The site on this putative bacterial pre-16S rRNA nuclease posed a problem of mixed chemistry. A short strand, its adjoining loop and neighbouring helices presented aliphatic side chains interspersed with acidic and basic ones. A binder had to cover the nonpolar surface without stranding those charges away from water or a partner.

Target sequence: MRLMGLDVGDKRIGVALSDEGAIIATPKETLERRGNRKDIAHLLELARIEDVAEILVGMPLSLDGSEGPQAKKIGRFIEALREATELTVTTWDERFTTVGAERALLEADMSRAKRKQTIDKVAAALILQGYLDSRST

Starting binder, a 64-residue minibinder: DEERELDRRLNELFAELPRFFLRREAELRRRLGPEEFRRALPEFKRDYTAAMIRLAIDFQKENQ

Structure prediction before any mutation:
């Protein structure tokens, strides 16, 4: 069963897919934001084409577990996504992954804003991989 | 254009990485018993994640 992982940002959504065995996650694409409705339509078409069974959305909670402004925006995205599909939509707490540290390393090594598309889809893969690993332990 | 071509090249590299890993995983699954394989899998997954990050970094450095 294949999973889709999302890193939802203000300007872009990073997208990753798992293999059919749900063992590893791979960067798939970076979607430029055009509003929740259009973004969700694109993501659900991709999910249909790739035979995705579950969508995972990274949740950037504050260290104390509270929702900051970004988490609230992502919450509204998730509500719209759940209304548009019957697929399982799972949130995953990024605080317990290495994605923050690994993203920082990528950003330190990257020189220009146009390379942020690579960072976003790699981040989505790291988020999804963390979820896959948590299920197998 | 340049940005599309770079993205296409990167996606091709990302497509190859899981094929390599899953082939090696299948080889290891055949060689080891179920218990030994289960213990080795977390390390193979960490190696995959590290390789994915290295690929992204090296690709960006080469195309700055």
């Amino acid at each position: 069963m294949r999973l889709m992982g999302l890193d939802v940002g203000d300007k872009r959504i990073g997208v990753a897919l798992s293999d059919e065995g749900a063992i590893i996650a791979t960067p798939k694409e970076t979607l430029e934001r055009r509003g929740n409705r259009k973004d969700i339509a694109h993501l659900l078409e991709l999910a249909r084409i790739e035979d995705v069974a579950e969508i995972l959305v990274g949740m950037p909670l504050s260290l104390d577990g509270s929702e900051g402004p970004q988490a609230k925006k992502i919450g509204r995205f998730i509500e719209a996504l759940r209304e548009a599909t019957e697929l399982t939509v799972t949130t995953w707490d990024e605080r317990f992954t290495t994605v923050g540290a690994e993203r920082a390393l990528l950003e330190a090594d990257m020189s220009r804003a146009k390379r942020k598309q690579t960072i976003d889809k790699v981040a989505a893969a790291l988020i999804l991989q963390g979820y896959l690993d948590s299920r197998s332990t | 254009d340049e940005e599309r071509e770079l993205d296409r090249r990167l996606n091709e590299l990302f497509a190859e990485l899981p094929r390599f890993f899953l082939r090696r995983e299948a080889e290891l699954r055949r060689r080891l018993g179920p218990e030994e394989f289960r213990r080795a899998l977390p390390e193979f997954k960490r190696d995959y994640t590290a390789a994915m990050i290295r690929l992204a970094i090296d690709f960006q450095k080469e195309n700055q």

All structures and binding outcomes described here are computational predictions, and none was measured. Each variant was built on the best design so far, called the reference, and compared with it.

The starting binder met the target with two helices. On the first, Asp7 and Asn11 engaged the target's Lys121, and Phe14 lay on its Pro27. On the second, Tyr48 and Met52 met the target's strand, while Ile53, Ile57 and Gln60 ran along its helices and an adjacent loop.

With L6E+L22K+I53F, the modelled interface deteriorated. The binder's Glu6 and Lys22 formed salt bridges with the target's Lys114 and Asp19, but Phe53 kept only Glu102, losing the target leucines 106 and 126 that isoleucine had covered. The binder's Lys45 also lost its salt bridge. The new ion pairs apparently did not offset these losses.

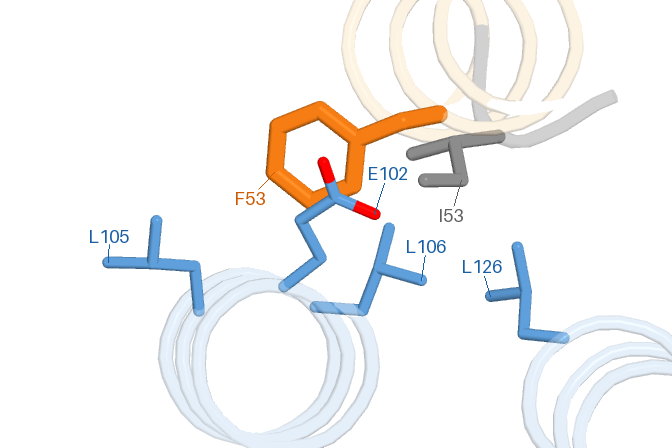
I53F beside the target's Glu102, Leu106 and Leu126, with the old side chain in gray, the new one in orange and target residues in blue. These views use one predicted model apiece and draw its polar contacts as dashes; some don't hold up in repeat predictions, and the text doesn't count them.

E3M+Y48I was expected to hurt severely, and no reliable pose emerged. The binder's Glu3 had been peripheral, whereas Tyr48 had rested on the target's Ile24 and Ala25 and hydrogen-bonded to Thr26 and the Ala25 backbone. Isoleucine has neither ring nor hydroxyl, making it the likelier cause.

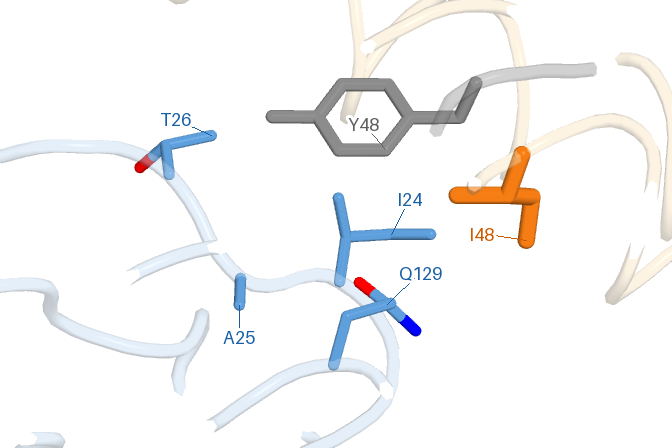
Y48I with the target's Ile24, Ala25 and Thr26.

A steep deterioration followed E25Q+M52S, which also left the modelled pose uncertain. The binder's Glu25 had only grazed the target's Ile23, but Met52 had bridged its Pro27, Ala125 and Leu126. A short, polar serine would probably leave that nonpolar surface uncovered.

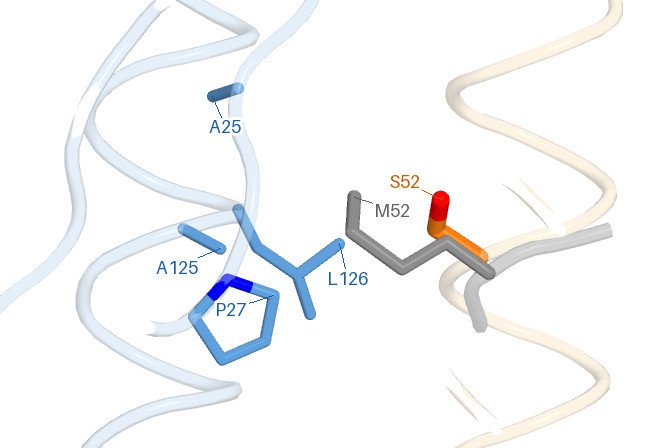
M52S with the target's Pro27, Ala125 and Leu126.

T49Y+N63D was likewise predicted to do great harm, and the binder could not be placed with confidence. Its Asn63 had lacked a stable partner, while Thr49 had sat just within reach of the target's Glu102, Leu126 and Gln129. Tyrosine may have been too large for that gap.

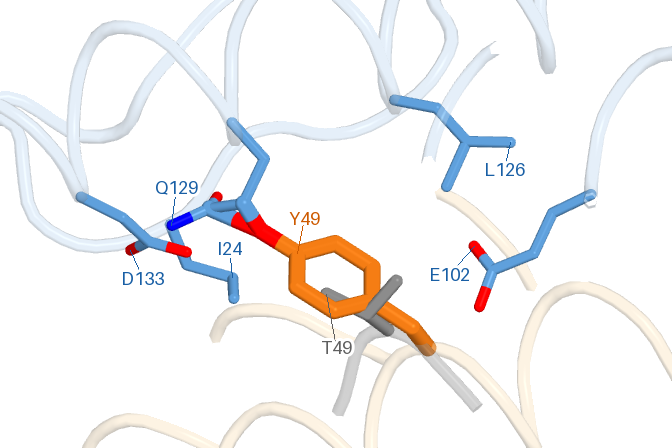
T49Y with the target's Glu102, Leu126 and Gln129.

F14W alone made the modelled interface deteriorate sharply. Phenylalanine had lain against the target's Pro27, and tryptophan yielded no dependable pose. The larger ring seemed poorly accommodated in this binder, although the contacts did not show why.

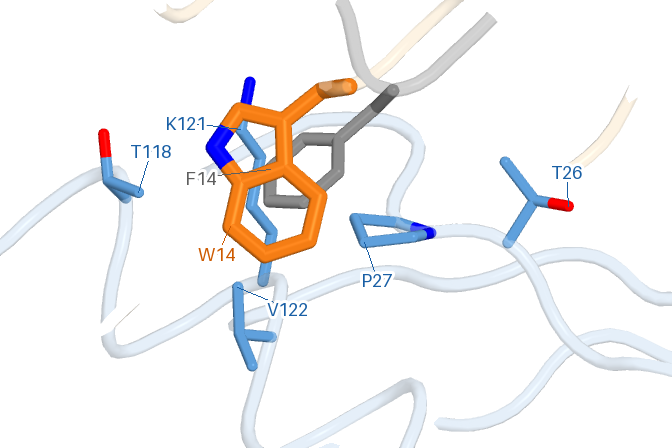
F14W with the target's Pro27, Lys121 and Val122.

E3I+L10W left the modelled interface about level. Ile3 found no lasting partner, while Trp10 extended the leucine's contact with the target's Thr118 to Pro27, Lys121 and Val122. However, the binder's Asp7 and Asn11 both released Lys121, so the added packing may have been cancelled by lost polar bonds.

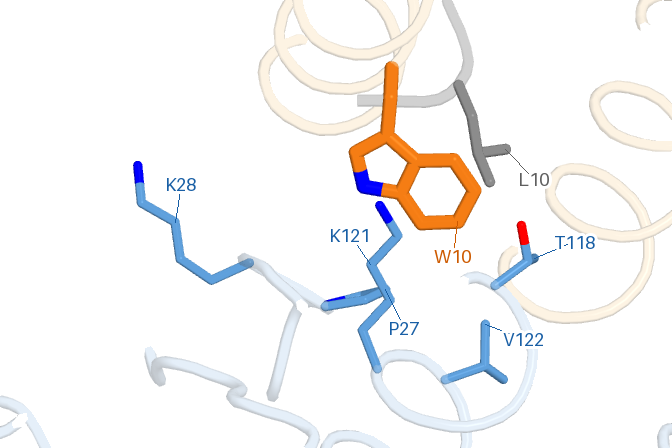
L10W with the target's Pro27, Thr118, Lys121 and Val122.

E3D+L22Y was expected to make little difference. Asp3 stayed marginal, as the glutamate had been. Tyr22 hydrogen-bonded to the target's Asp19 and exchanged Ile24 for Ile23, apparently an even trade. The starting design remained the reference.

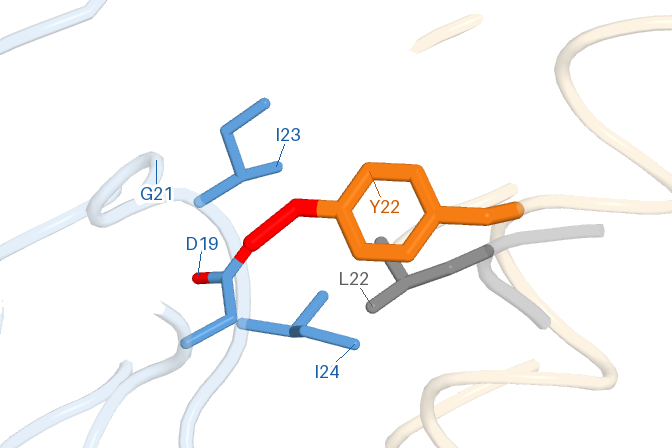
L22Y with the target's Asp19, Ile23 and Ile24.

F14Y improved the modelled interface and became the reference. Tyrosine kept the contact with the target's Pro27 and added Thr26. Since no new hydrogen bond appeared, the gain plausibly came from fuller coverage of the strand by a ring only slightly extended.

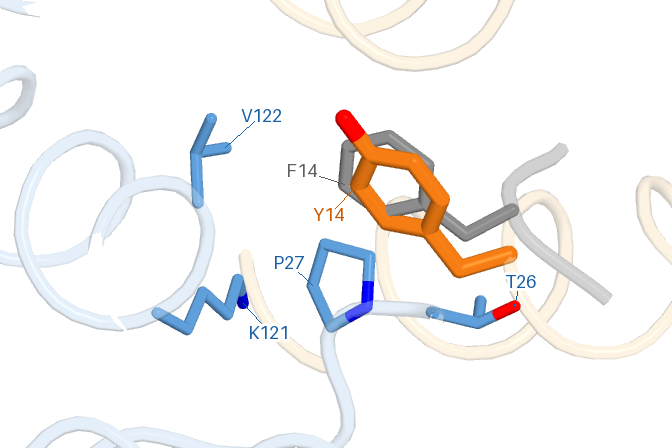
F14Y with the target's Thr26 and Pro27.

K61R had no appreciable predicted effect and was not kept. Arginine formed a salt bridge with the target's Asp109, where lysine had made no steady contact. An ion pair near solvent often barely repays the cost of displacing water.

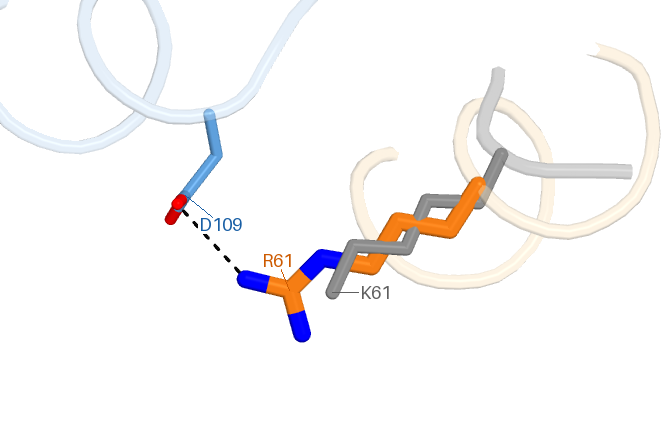
K61R with the target's Asp109.

After I53L, the modelled interface was essentially unchanged. In the current reference, isoleucine touched the target's Glu102 and Leu126, and leucine reached Leu106 as well. Either aliphatic shape appeared to serve, and isoleucine stayed.

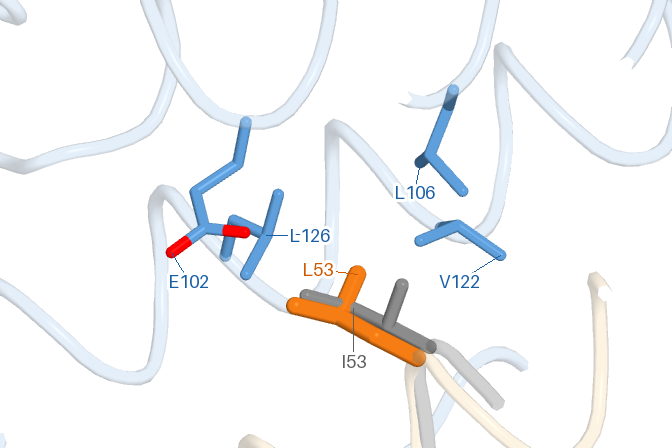
I53L with the target's Glu102, Leu106 and Leu126.

I53V+Q64P was expected to help, and both edits were carried forward. The smaller Val53 lay on the target's Leu106 and Leu126, while Pro64 was as peripheral as the glutamine before it. The binder's Thr49 now packed against the target's Val99 and Glu102, and Glu3 paired with its Arg115. The binder may have settled more closely, though neither edit was tested alone.

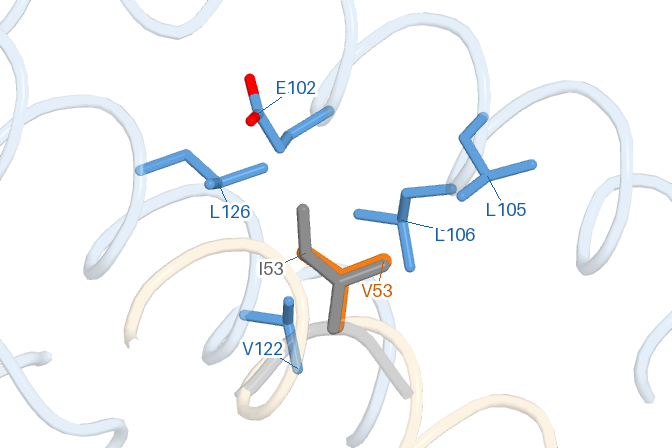
I53V with the target's Glu102, Leu106 and Leu126.

The modelled interface deteriorated with L6V+E25Q+A56S. Val6 gained firmer contact with the target's Arg115, but Gln25 loosened the glutamate's packing on Ile23, and Ser56 put a hydroxyl near the nonpolar Met110 and Val122. The salt bridge from the binder's Asp7 to Lys121 also disappeared. No single edit could be blamed.

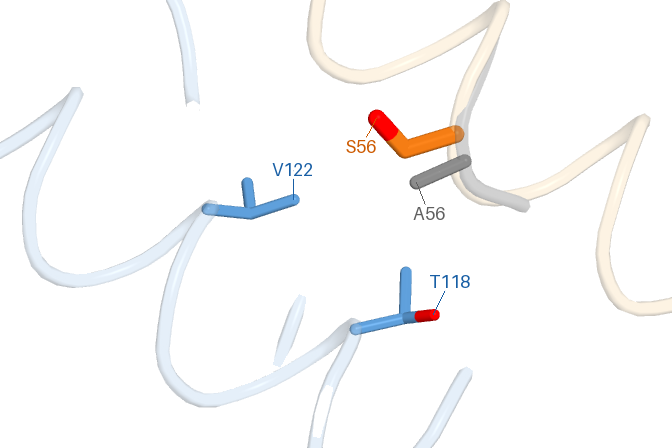
A56S with the target's Thr118 and Val122.

Y14W+P18A+K45R improved the modelled interface and supplied the next reference. Trp14 retained the target's Thr26 and Pro27 and added Lys121 and Val122, while Ala18 drew back from Thr26. Arg45 preserved the lysine's bonds to the target's Asp133 and Ser136 and added hydrogen bonds to the backbone of Ala22, Ile23 and Leu132, as a guanidinium group is well equipped to do. The binder's Leu41 and Phe44 also closed on Ile23.

Tryptophan at position 14 had been strongly disfavored in the starting design. Perhaps the smaller residue at 18, or the other accumulated edits, now let it fit, but credit for the gain could not be divided.

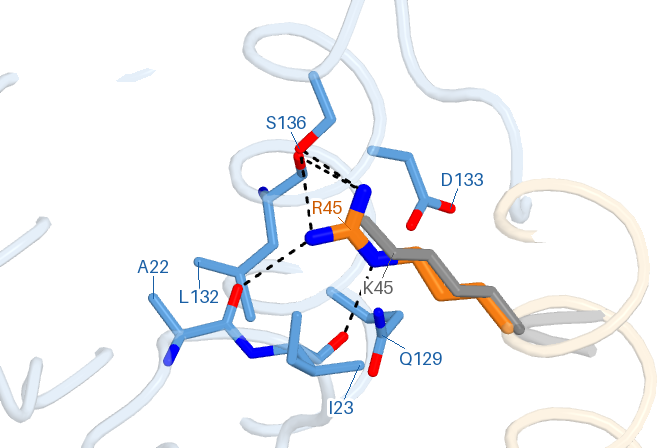
K45R with the target's Ala22, Ile23, Leu132, Asp133 and Ser136.

A18V+A56L+N63Q was expected to hurt badly. Val18 and Leu56 pressed on the target's Thr26 and Val122, which the alanines had only brushed, and Gln63 replaced a backbone hydrogen bond to Arg115 with packing. The binder's Glu3 and Arg45 lost their salt bridges, suggesting that added bulk had disturbed the wider fit.

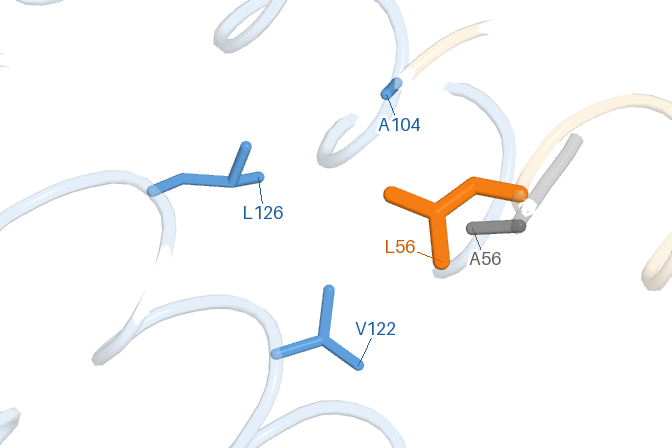
A56L near the target's Val122 and Leu126, with the old binder laid onto the new pose.

E25D+R46F+A56S also caused a large predicted deterioration. Asp25 still lay on the target's Ile23, Phe46 lost the arginine's faint contact with Glu102, and Ser56 again faced nonpolar neighbours. The binder's Glu3 released the target's Arg115, and Asp7 and Asn11 released Lys121. Those distant losses probably mattered, but the local contacts did not explain them.

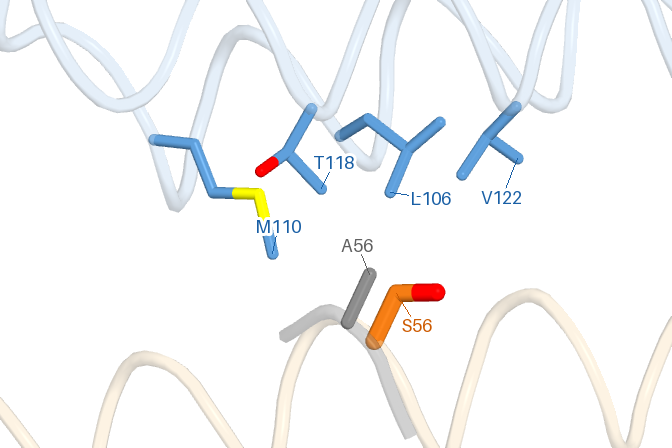
A56S with the target's Leu106, Met110 and Val122.

With V53I+Q60M, the modelled interface deteriorated. Ile53 touched the same target residues as valine, Glu102 and Leu126. Met60 packed on the target's Met110, Arg115 and Thr118 but could not reproduce the glutamine's hydrogen bond to Arg115. The binder's Thr49 lost the packing that had arrived with Val53, hinting that the smaller residue had allowed a closer approach.

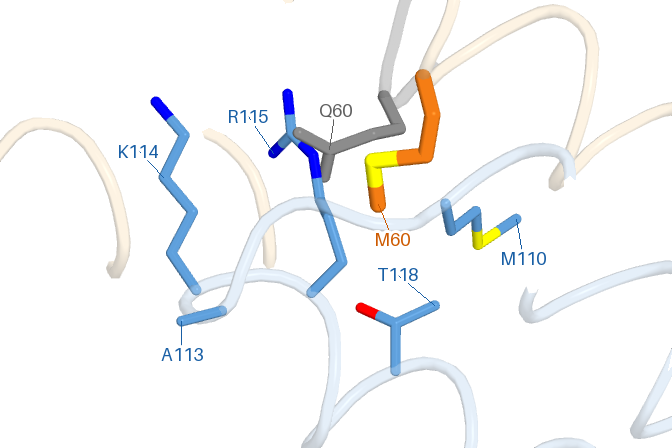
Q60M with the target's Met110, Arg115 and Thr118.

W14M+L41I was predicted to hurt greatly. Met14 kept only the target's Pro27, giving up Thr26, Lys121 and Val122, presumably for want of a broad ring. Ile41 lost the leucine's contact with the target's Ile23, as did the binder's Glu25 and Phe44. Separate nonpolar patches were thus thinned at once.

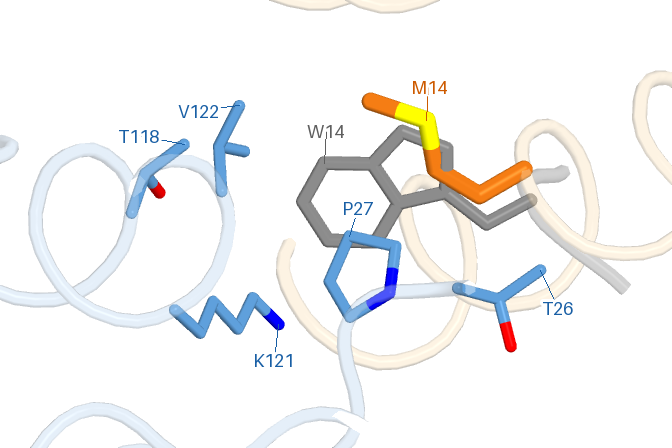
W14M with the target's Thr26, Pro27, Lys121 and Val122.

Under E3L+A50S+V53E, the modelled interface deteriorated sharply and the pose shifted. Leu3 could not keep the salt bridge to the target's Arg115, and Ser50 lost a slight contact with Glu102. Glu53 abandoned the valine's packing on the target's Glu102 and Leu126, as might be expected of a carboxylate placed between a like charge and a hydrocarbon.

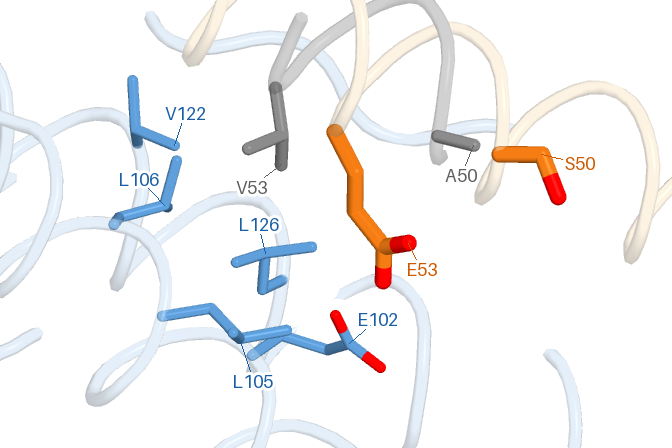
V53E and A50S with the target's Glu102, Leu106 and Leu126.

The best design overall therefore carried F14W+P18A+K45R+I53V+Q64P, having reached tryptophan by way of tyrosine. Its interface was modelled with confidence and was far better than that of the start.

Final binder: DEERELDRRLNELWAELARFFLRREAELRRRLGPEEFRRALPEFRRDYTAAMVRLAIDFQKENP

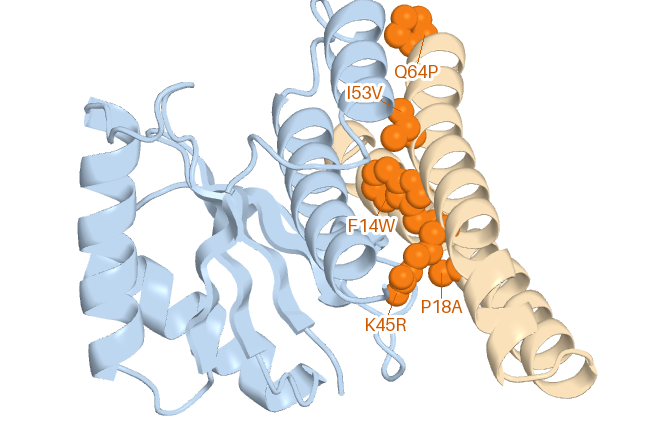
The final complex, with the target in pale blue, the binder in pale orange and the side chains that differ from the start as orange spheres.

For this target, the predictions favored a nonpolar centre held by well-placed polar groups. Binder position 14 called for an aromatic ring over the target's Thr26 and Pro27: tyrosine helped alone, while tryptophan was favored only alongside other edits, including Ala18 and Arg45. The binder's Tyr48 and Met52 covered the strand, and Leu41 and Phe44 enclosed the target's Ile23. Position 53 suited an aliphatic residue against the target's Leu126, with valine in the best design. Around this centre, the favored binder used Arg45 to meet the target's Asp133 and nearby backbone, Asp7 and Asn11 to hold Lys121, and Glu3 and Gln60 to hold Arg115.

Mostly on the evidence of combined edits, the predictions argued against an aromatic or acidic residue at binder position 53, a bulky one at 49, replacing Ala56 with serine or leucine, and shrinking Tyr48 or Met52. Extra salt bridges at the rim brought no evident gain, nor did new packing that displaced existing polar bonds.